# Side-chain swaps in a nanobody against a NirD/YgiW/YdeI family protein

Target, a NirD/YgiW/YdeI family stress tolerance protein from Myxococcota (possibly a single domain of it): MAKLRGTVRRSDLEGGTWQLETDQGERYQLTGKLDGARDGGKVELDGKVDRSAMSFQMTAPIFKVNKLKALP

Starting nanobody (VHH): QVQLQESGGGLVQPGGSLRLSCAASGRISRASFKSWFRQAPGKEREFVAVALSSGGLTFYADSVQGRFTVSRDDAKNTVYLQMNSLKPEDTAVYYCAILDFRSGRPPSRYWGQGTQVTVSA

Here is the predicted structure of the unmutated complex.
């Protein structure tokens, strides 16, 4: 389990996906429990990094969200 | 243009240890993933370990969990792989790889040339 903090962004391309840009500038593709996500919203996410993206093409990893906490 | 150079490979007996280093020439942002992959002869390149951005998150392939430790020194533009309790199945060319995030642009991907690790009785 890991915690990530940052800003979520909605991508309209490819059928509408969510990304997280962490406070440090990393980017993750998001899956899982994204209820409450808003484009540009600040969040703290609990979840797991999906290692399959690490072993494929060095693409941005997928983060499977277990819990989303919206921040002010 | 960023270039990556691995070092620290060699021949070691089972149960031994090696420390790999990877130095980057050129600018790598703090928002980067620094990784190790490996490829044994006749096999596909496989993920070994990653150090996500500074802040300590690391992930490992199941086959190396508990034996290998990845770390990074962003001031020196370097990533390390400490390999302990080495087994013959760890024999491979080890590659350093960096995914570098830049604001407003797709991430850049860099690969090193590889360093040979051989674990043999």
């Amino acid at each position: 389990m890991a915690k990530l903090r940052g800003t979520v962004r909605r991508s309209d391309l490819e059928g509408g996906t969510w990304q997280l840009e962490t406070d440090q500038g990393e980017r993750y593709q998001l899956t899982g429990k994204l209820d409450g996500a808003r484009d540009g919203g600040k969040v703290e996410l609990d979840g797991k990094v999906d290692r399959s993206a690490m072993s494929f093409q060095m693409t941005a990893p997928i983060f499977k969200v277990n819990k989303l906490k919206a921040l002010p | 243009q960023v270039q990556l150079q691995e070092s620290g490979g060699g021949l070691v007996q089972p149960g031994g240890s090696l420390r790999l280093s990877c130095a980057a020439s050129g600018r790598i942002s703090r928002a980067s993933f620094k990784s190790w992959f490996r490829q044994a002869p006749g096999k596909e390149r496989e993920f070994v370990a990653v150090a996500l951005s500074s802040g300590g998150l690391t992930f490992y392939a199941d086959s190396v969990q508990g034996r290998f430790t990845v770390s990074r020194d962003d001031a020196k533009n370097t990533v390390y792989l400490q390999m302990n309790s080495l087994k013959p199945e760890d024999t491979a060319v080890y590659y350093c790889a960096i995914l570098d995030f830049r604001s407003g642009r797709p991430p850049s991907r860099y690969w090193g040339q590889g360093t040979q690790v051989t674990v043999s009785a």

The site combined a strand segment of the target, Gly25 to Tyr28, with Ala2, Val49, helical Arg51 and a largely hydrophobic loop from Met54 to Pro61. Residues are numbered sequentially along each chain, not by an antibody scheme. Structures and effects on binding are all a model's predictions, and nothing was measured.

At the start, the binder's Phe33 lay against the target's Glu26, Tyr28 and Pro61. Binder residues Phe37, Ala97, Leu99, Arg109 and Trp111 surrounded the target's Met58, while the binder's Asp62 formed a salt bridge with the target's Arg51. Each variant was made from the incumbent, the best design up to that point, and compared with it. All swaps were in the binder.

## 1. Position 52 in CDR2

Swapping Leu52 to Trp made the nanobody less likely to bind, by the model. Leucine had rested against the target's Tyr28, whereas the tryptophan variant could not be placed reliably on the target. The indole may have been too bulky for that space. The starting design remained the incumbent.

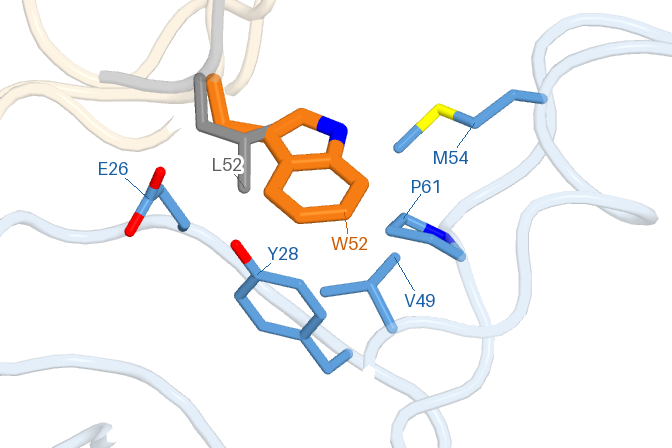
Leu52 to Trp, overlaid on the earlier design's pose near the target's Glu26, Tyr28 and Pro61, with the old side chain gray, the new one orange and target residues blue. Throughout, dashed lines are the polar contacts of just the one model drawn; the discussion ignores those that don't recur across predictions.

## 2. Position 59 in CDR2

Phe59 to Trp was computed to be about neutral. Phenylalanine had contacted the target's Val49 and Arg51, and tryptophan kept both while reaching Asp50. The larger ring evidently fitted, but its extra contact brought no clear benefit, and the swap was not kept.

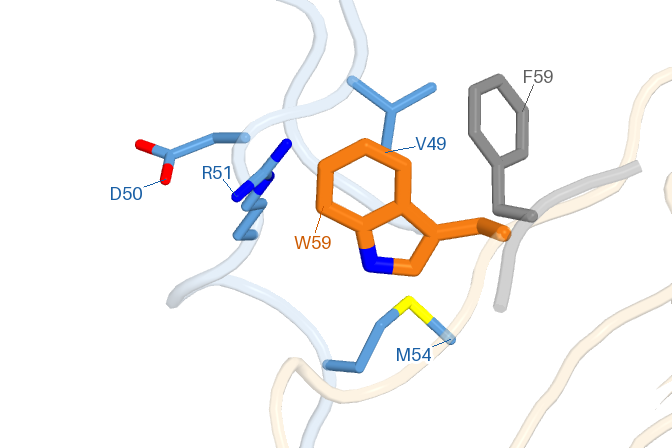
Phe59 to Trp beside the target's Val49, Asp50, Arg51 and Met54.

## 3. Position 105 in CDR3

With Arg105 to Gly, the predicted likelihood of binding hardly changed. This position hydrogen-bonded to the target's Arg27 through the backbone, both before and after the swap. The long, charged side chain therefore seemed dispensable. The incumbent stayed.

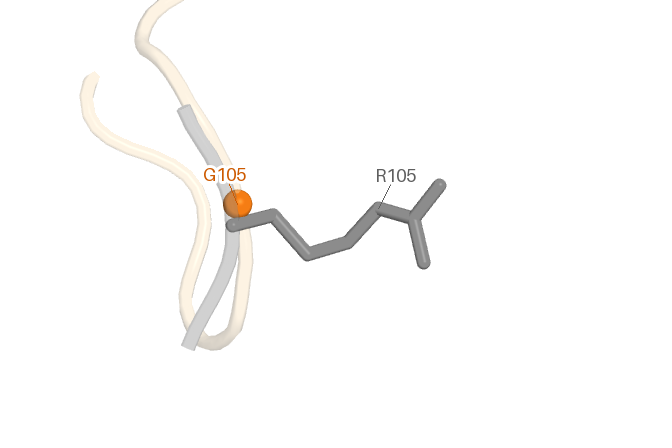
Arg105 to Gly, with no target residue near enough to be drawn.

## 4. Positions 33, 99, 101 and 109

Together, Phe33 to Leu, Leu99 to Phe, Phe101 to Tyr and Arg109 to Pro were computed to be unfavorable. The model found no dependable arrangement for this variant, which was dropped.

The binder's Phe33 and Phe101 had covered the target's Glu26 to Tyr28 segment, while its Leu99 and Arg109 lay against Met58. Arg109 had also hydrogen-bonded to the backbone of the target's Gln57, which a proline side chain cannot do. With both regions disturbed, no single swap could be blamed.

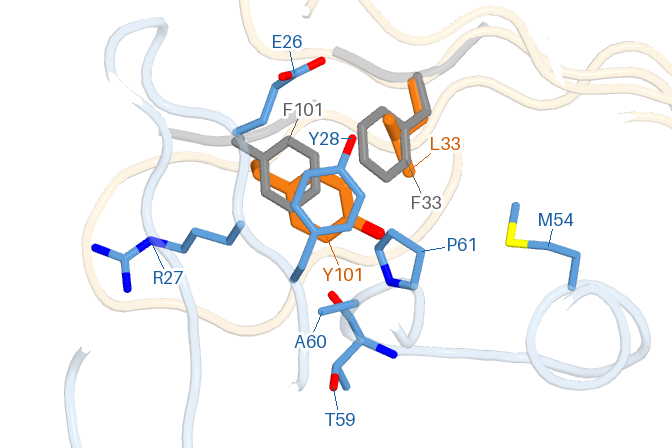
Phe101 to Tyr and Phe33 to Leu near the target's Glu26, Arg27, Tyr28 and Pro61.

## 5. Positions 52 and 59

Pairing Leu52 to Ser with Phe59 to Trp made binding far more likely, by the model. Serine only grazed the target's Glu26 and Tyr28, where leucine had sat firmly against Tyr28. Tryptophan kept the contact with the target's Val49 but exchanged Arg51 for Pro61. The binder's Val50 lost its contact with the target's Met54.

Trp59 had been neutral alongside Leu52 in variant 2, so the serine made the difference between those two variants. Plausibly, the smaller residue left room for the indole to settle against the proline ring, a favorable nonpolar partner for an aromatic face. This variant became the incumbent.

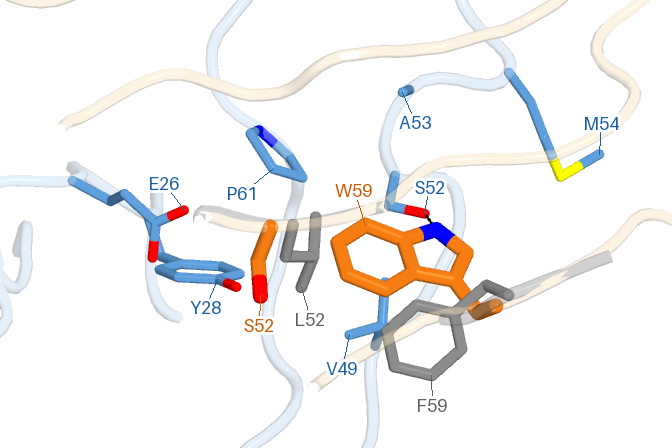
Phe59 to Trp and Leu52 to Ser among the target's Glu26, Tyr28, Val49, Met54 and Pro61.

## 6. Position 59 again

The reverse swap, Trp59 to Phe, was computed to be unfavorable. Phenylalanine held on to the target's Val49 but did not reach Pro61, and the return of the contact between the binder's Val50 and the target's Met54 did not compensate. The full gain in variant 5 thus appeared to need both the serine and the larger ring. Trp59 stayed.

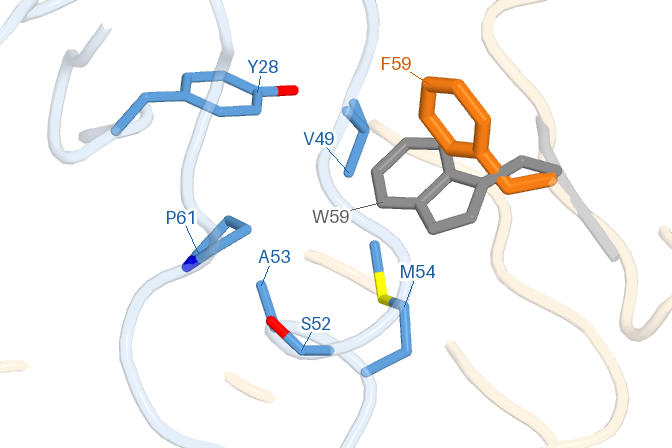
Trp59 to Phe near the target's Tyr28, Val49, Met54 and Pro61.

## 7. Positions 31, 50, 57 and 59

A variant with Ala31 to Gly, Val50 to Ala, Leu57 to Ala and Trp59 to Tyr was much less likely to bind, by the model. It had no well-defined pose and was discarded.

In the incumbent, Ala31 had touched the target's Gly25 and Glu26, Leu57 its Ala2, and Trp59 its Val49 and Pro61, while Val50 made no consistent contact. Every swap shrank a side chain, so the combined loss of nonpolar surface was a possible cause.

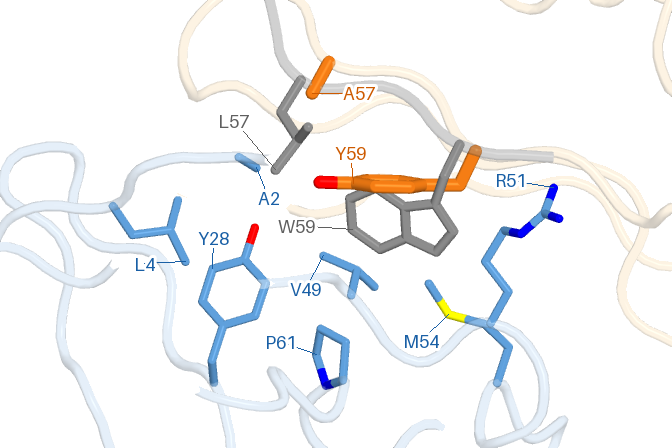
Trp59 to Tyr and Leu57 to Ala with the target's Ala2, Leu4, Val49 and Pro61.

## 8. Positions 53 and 99

Ser53 to Ala with Leu99 to Arg lowered the predicted likelihood of binding. Alanine retained the backbone hydrogen bond to the target's Glu26 but lost the one made by serine's hydroxyl. Arginine kept leucine's contact with the target's Met58, bonded to its backbone and reached Thr59.

Elsewhere, the binder's Leu57 gained contact with the target's Leu4, but its Arg105 and Arg109 lost their hydrogen bonds to Arg27 and the Met58 backbone, respectively. The missing hydroxyl or the new charge in a hydrophobic cluster could have been responsible. Neither swap was kept.

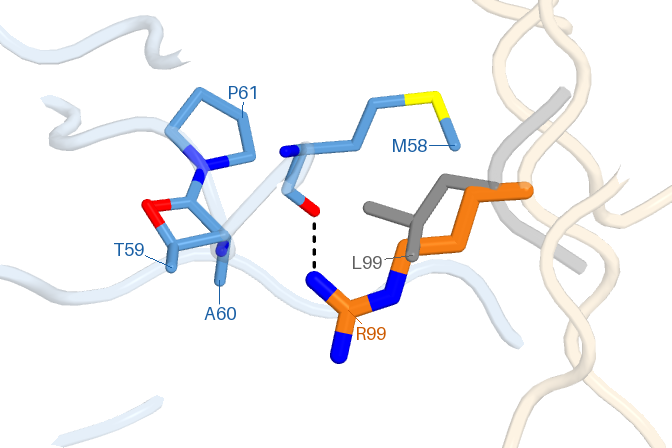
Leu99 to Arg beside the target's Met58, Thr59, Ala60 and Pro61.

## 9. Positions 59, 101, 102 and 110

The model computed Trp59 to Val, Phe101 to Tyr, Arg102 to Lys and Tyr110 to Gly, taken together, to be unfavorable. Valine touched the target's Val49 and Arg51 but missed Pro61. Tyr101 stayed against the target's Arg27 and left Glu26. The faint contacts of positions 102 and 110, with the target's Arg27 and Met58 respectively, disappeared, as did the backbone bond from the binder's Arg105 to Arg27.

New contacts from the binder's Phe33, Val50 and Leu57 did not offset these losses. The result was consistent with a need for a large ring at 59, without isolating it. The incumbent was unchanged.

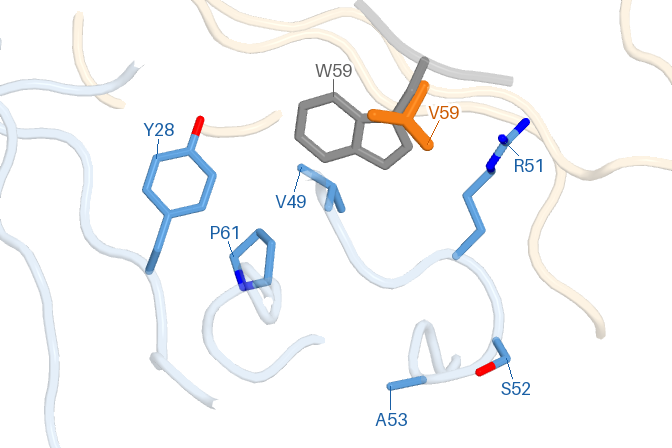
Trp59 to Val near the target's Tyr28, Val49, Arg51 and Pro61.

## 10. Position 105 again

Arg105 to Gly, now in the presence of Ser52 and Trp59, was computed to be favorable. The backbone hydrogen bond to the target's Arg27 again persisted, so the contacts did not explain the gain or the difference from variant 3. Glycine's flexibility, or one less positive charge near Arg27, may have mattered only once CDR2 had changed. This variant took over as the incumbent.

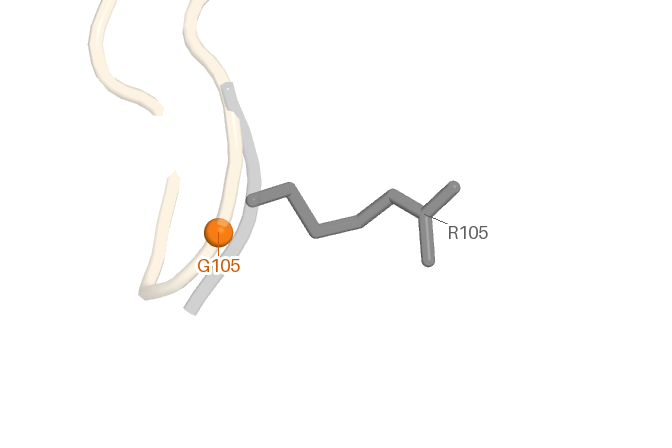
Arg105 to Gly, shown without target residues because none lies close enough.

## 11. Positions 52, 53, 99 and 101

Binding became far less likely, by the model, with Ser52 to Asn, Ser53 to Lys, Leu99 to Ile and Phe101 to Arg. No trustworthy complex emerged, and the swaps were dropped.

Both serines had sat by the target's Glu26, with Ser53 hydrogen-bonded to it. Leu99 had contacted the target's Met58, and Phe101 its Glu26 and Arg27. Crowding in CDR2 or a new arginine facing the target's Arg27 might have hurt, but these effects could not be separated.

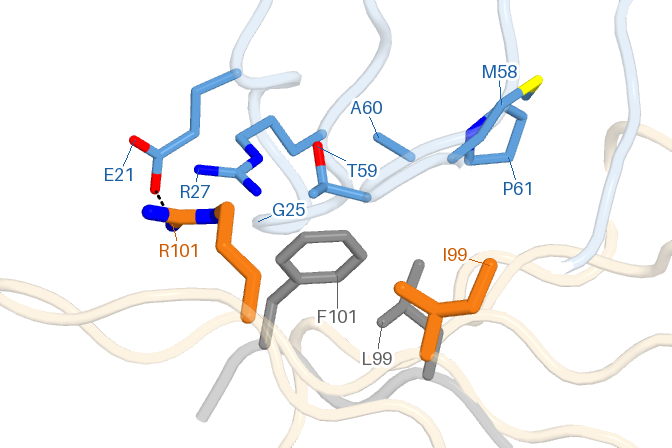
Phe101 to Arg and Leu99 to Ile near the target's Glu21, Gly25, Arg27 and Met58.

## 12. Position 32 in CDR1

Ser32 to Asn left the nanobody less likely to bind, by the model. Both side chains only brushed the target's Glu26. The visible change was in CDR2, where the binder's Ser54 lost its hydrogen bond and close contact with the target's Thr22. The larger amide may have nudged that neighboring loop. Ser32 was retained.

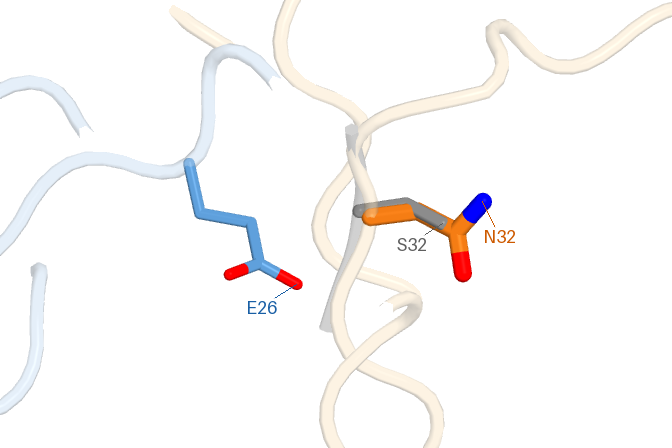
Ser32 to Asn next to the target's Glu26.

## 13. Positions 30, 31, 33 and 53

Combining Arg30 to Met, Ala31 to Ile, Phe33 to Trp and Ser53 to Gln was computed to be strongly unfavorable. The binder's position on the target became uncertain, and the incumbent stood.

Arg30 had only skimmed the target's Gln24 and Glu26, but Ala31, Phe33 and Ser53 had all fitted closely around Glu26. Enlarging those three together may have overfilled the space along the strand.

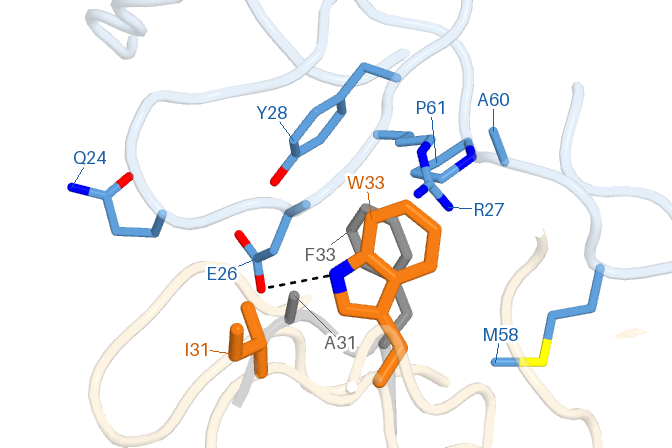
Phe33 to Trp and Ala31 to Ile near the target's Gln24, Glu26, Tyr28 and Pro61.

## 14. Positions 33 and 52

Phe33 to Val with Ser52 to His sharply reduced the modelled likelihood of binding, and no credible pose was found. Valine was probably too short to span the target's Glu26, Tyr28 and Pro61 as phenylalanine had. Histidine restored bulk beside the target's Tyr28, where serine had made only light contact. Either could have been the cause, and neither was carried forward.

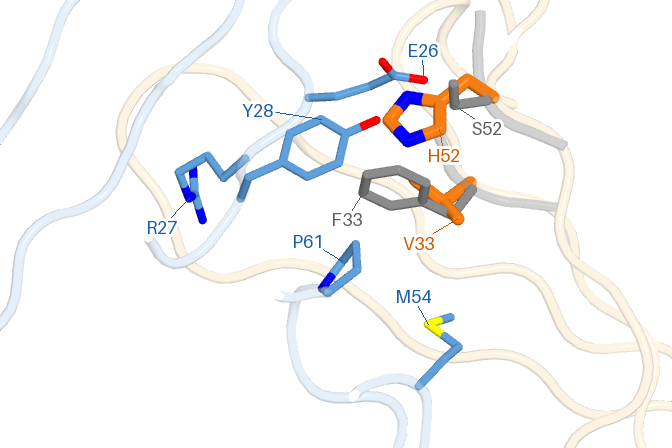
Phe33 to Val and Ser52 to His, superposed on the earlier design's pose by the target's Glu26, Tyr28 and Pro61.

## 15. Positions 35, 54, 55 and 102

With Ser35 to Tyr, Ser54 to Leu, Gly55 to Ala and Arg102 to Tyr, the nanobody was more likely to bind, by the model. Tyr35 lay against the target's Met58, which serine had scarcely reached. Leu54 gave up serine's hydrogen bonds to the target's Thr22 and Glu26 and only grazed Gln24. Positions 55 and 102 made no lasting contact before or after.

The binder's Ser53 drew against the target's Glu26, while its Ala31, Leu57 and Trp59 lost contacts with Glu26, Ala2 and Pro61, respectively. Aromatic rings pack well against methionine, making Tyr35 a plausible contributor, though no variant isolated it. The Thr22 bond and the Pro61 contact of Trp59 were evidently not essential here. All four swaps entered the incumbent.

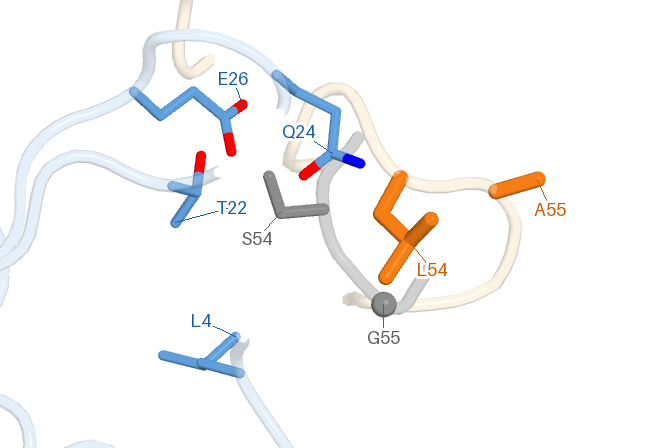
Ser54 to Leu and Gly55 to Ala near the target's Leu4, Thr22, Gln24 and Glu26.

## 16. Position 50 in CDR2

Val50 to Arg was computed to be highly unfavorable. Valine had made only slight contact with the target's Met54, yet with arginine the model could not settle on a complex. A long, charged side chain probably had no room in this nonpolar part of the interface. Val50 stayed.

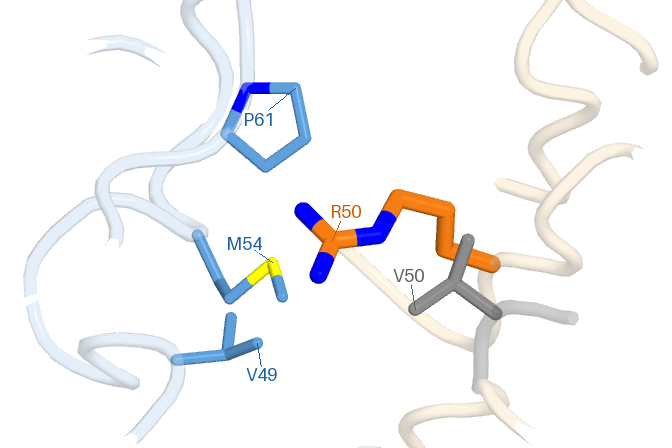
Val50 to Arg facing the target's Val49, Met54 and Pro61.

## 17. Positions 50, 52, 97 and 99

The variant carrying Val50 to Tyr, Ser52 to His, Ala97 to Val and Leu99 to Gln was far less likely to bind, by the model. It lacked a reliable pose and was not kept.

Rings replaced the small residues that had lightly touched the target's Met54, Glu26 and Tyr28. Beside the target's Met58, Ala97 became larger and Leu99 became polar. Crowding and a less hydrophobic pocket were both possible explanations.

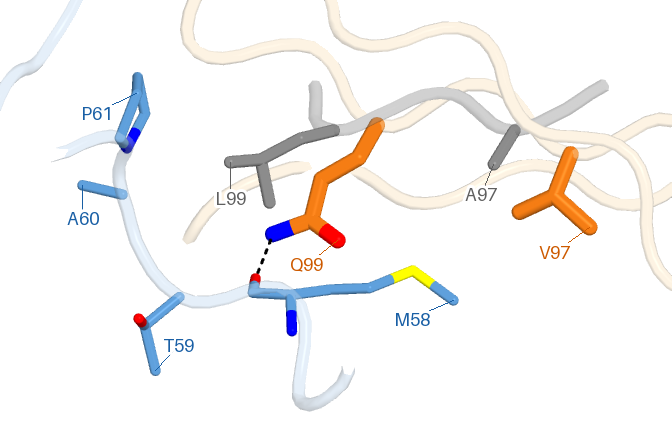
Leu99 to Gln and Ala97 to Val around the target's Met58, Thr59, Ala60 and Pro61.

## The resulting design

The best design overall was variant 15: QVQLQESGGGLVQPGGSLRLSCAASGRISRASFKYWFRQAPGKEREFVAVASSLAGLTWYADSVQGRFTVSRDDAKNTVYLQMNSLKPEDTAVYYCAILDFYSGGPPSRYWGQGTQVTVSA

It carried Ser35 to Tyr, Leu52 to Ser, Ser54 to Leu, Gly55 to Ala, Phe59 to Trp, Arg102 to Tyr and Arg105 to Gly. By the model it was far more likely to bind than the starting nanobody, although confidence in its interface was only moderate.

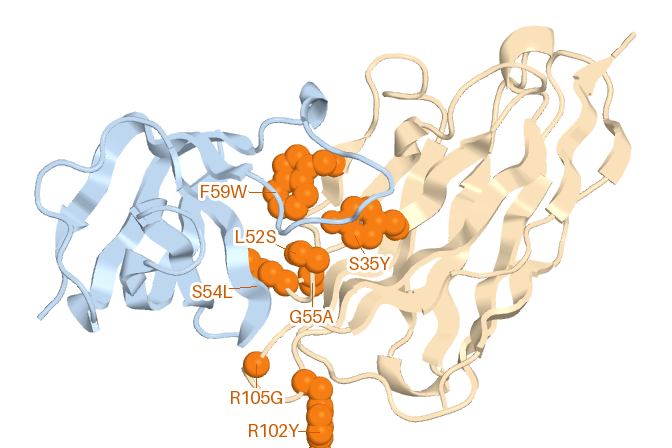
The final complex, with the target pale blue, the binder pale orange and side chains that differ from the start as orange spheres.

## What the predictions favored

The target's Met58 was best served by a largely hydrophobic enclosure, formed by the binder's Tyr35, Phe37, Ala97, Leu99 and Trp111, with Arg109 bonding to the loop's backbone. Along the target's Glu26 to Tyr28 strand, the predictions favored keeping the binder's Phe33 and Phe101 as aromatic cover, Ser53 as a small hydrogen-bonding partner, and small residues at 31 and 32. At binder position 105 a backbone bond to Arg27 sufficed, and glycine suited it.

The clearest preference was for a small residue at binder position 52 paired with tryptophan at 59, whose ring finally lay against the target's Tyr28, Val49 and Arg51. The binder's Tyr60 backbone and acidic Asp62 also held Arg51, but were never varied.

The predictions argued against bulk at binder position 52, a long charged residue at 50, and a smaller side chain at 59 once Ser52 was present. Replacing Phe33, Ser53 or Leu99 was also disfavored, though that evidence came only from combined swaps.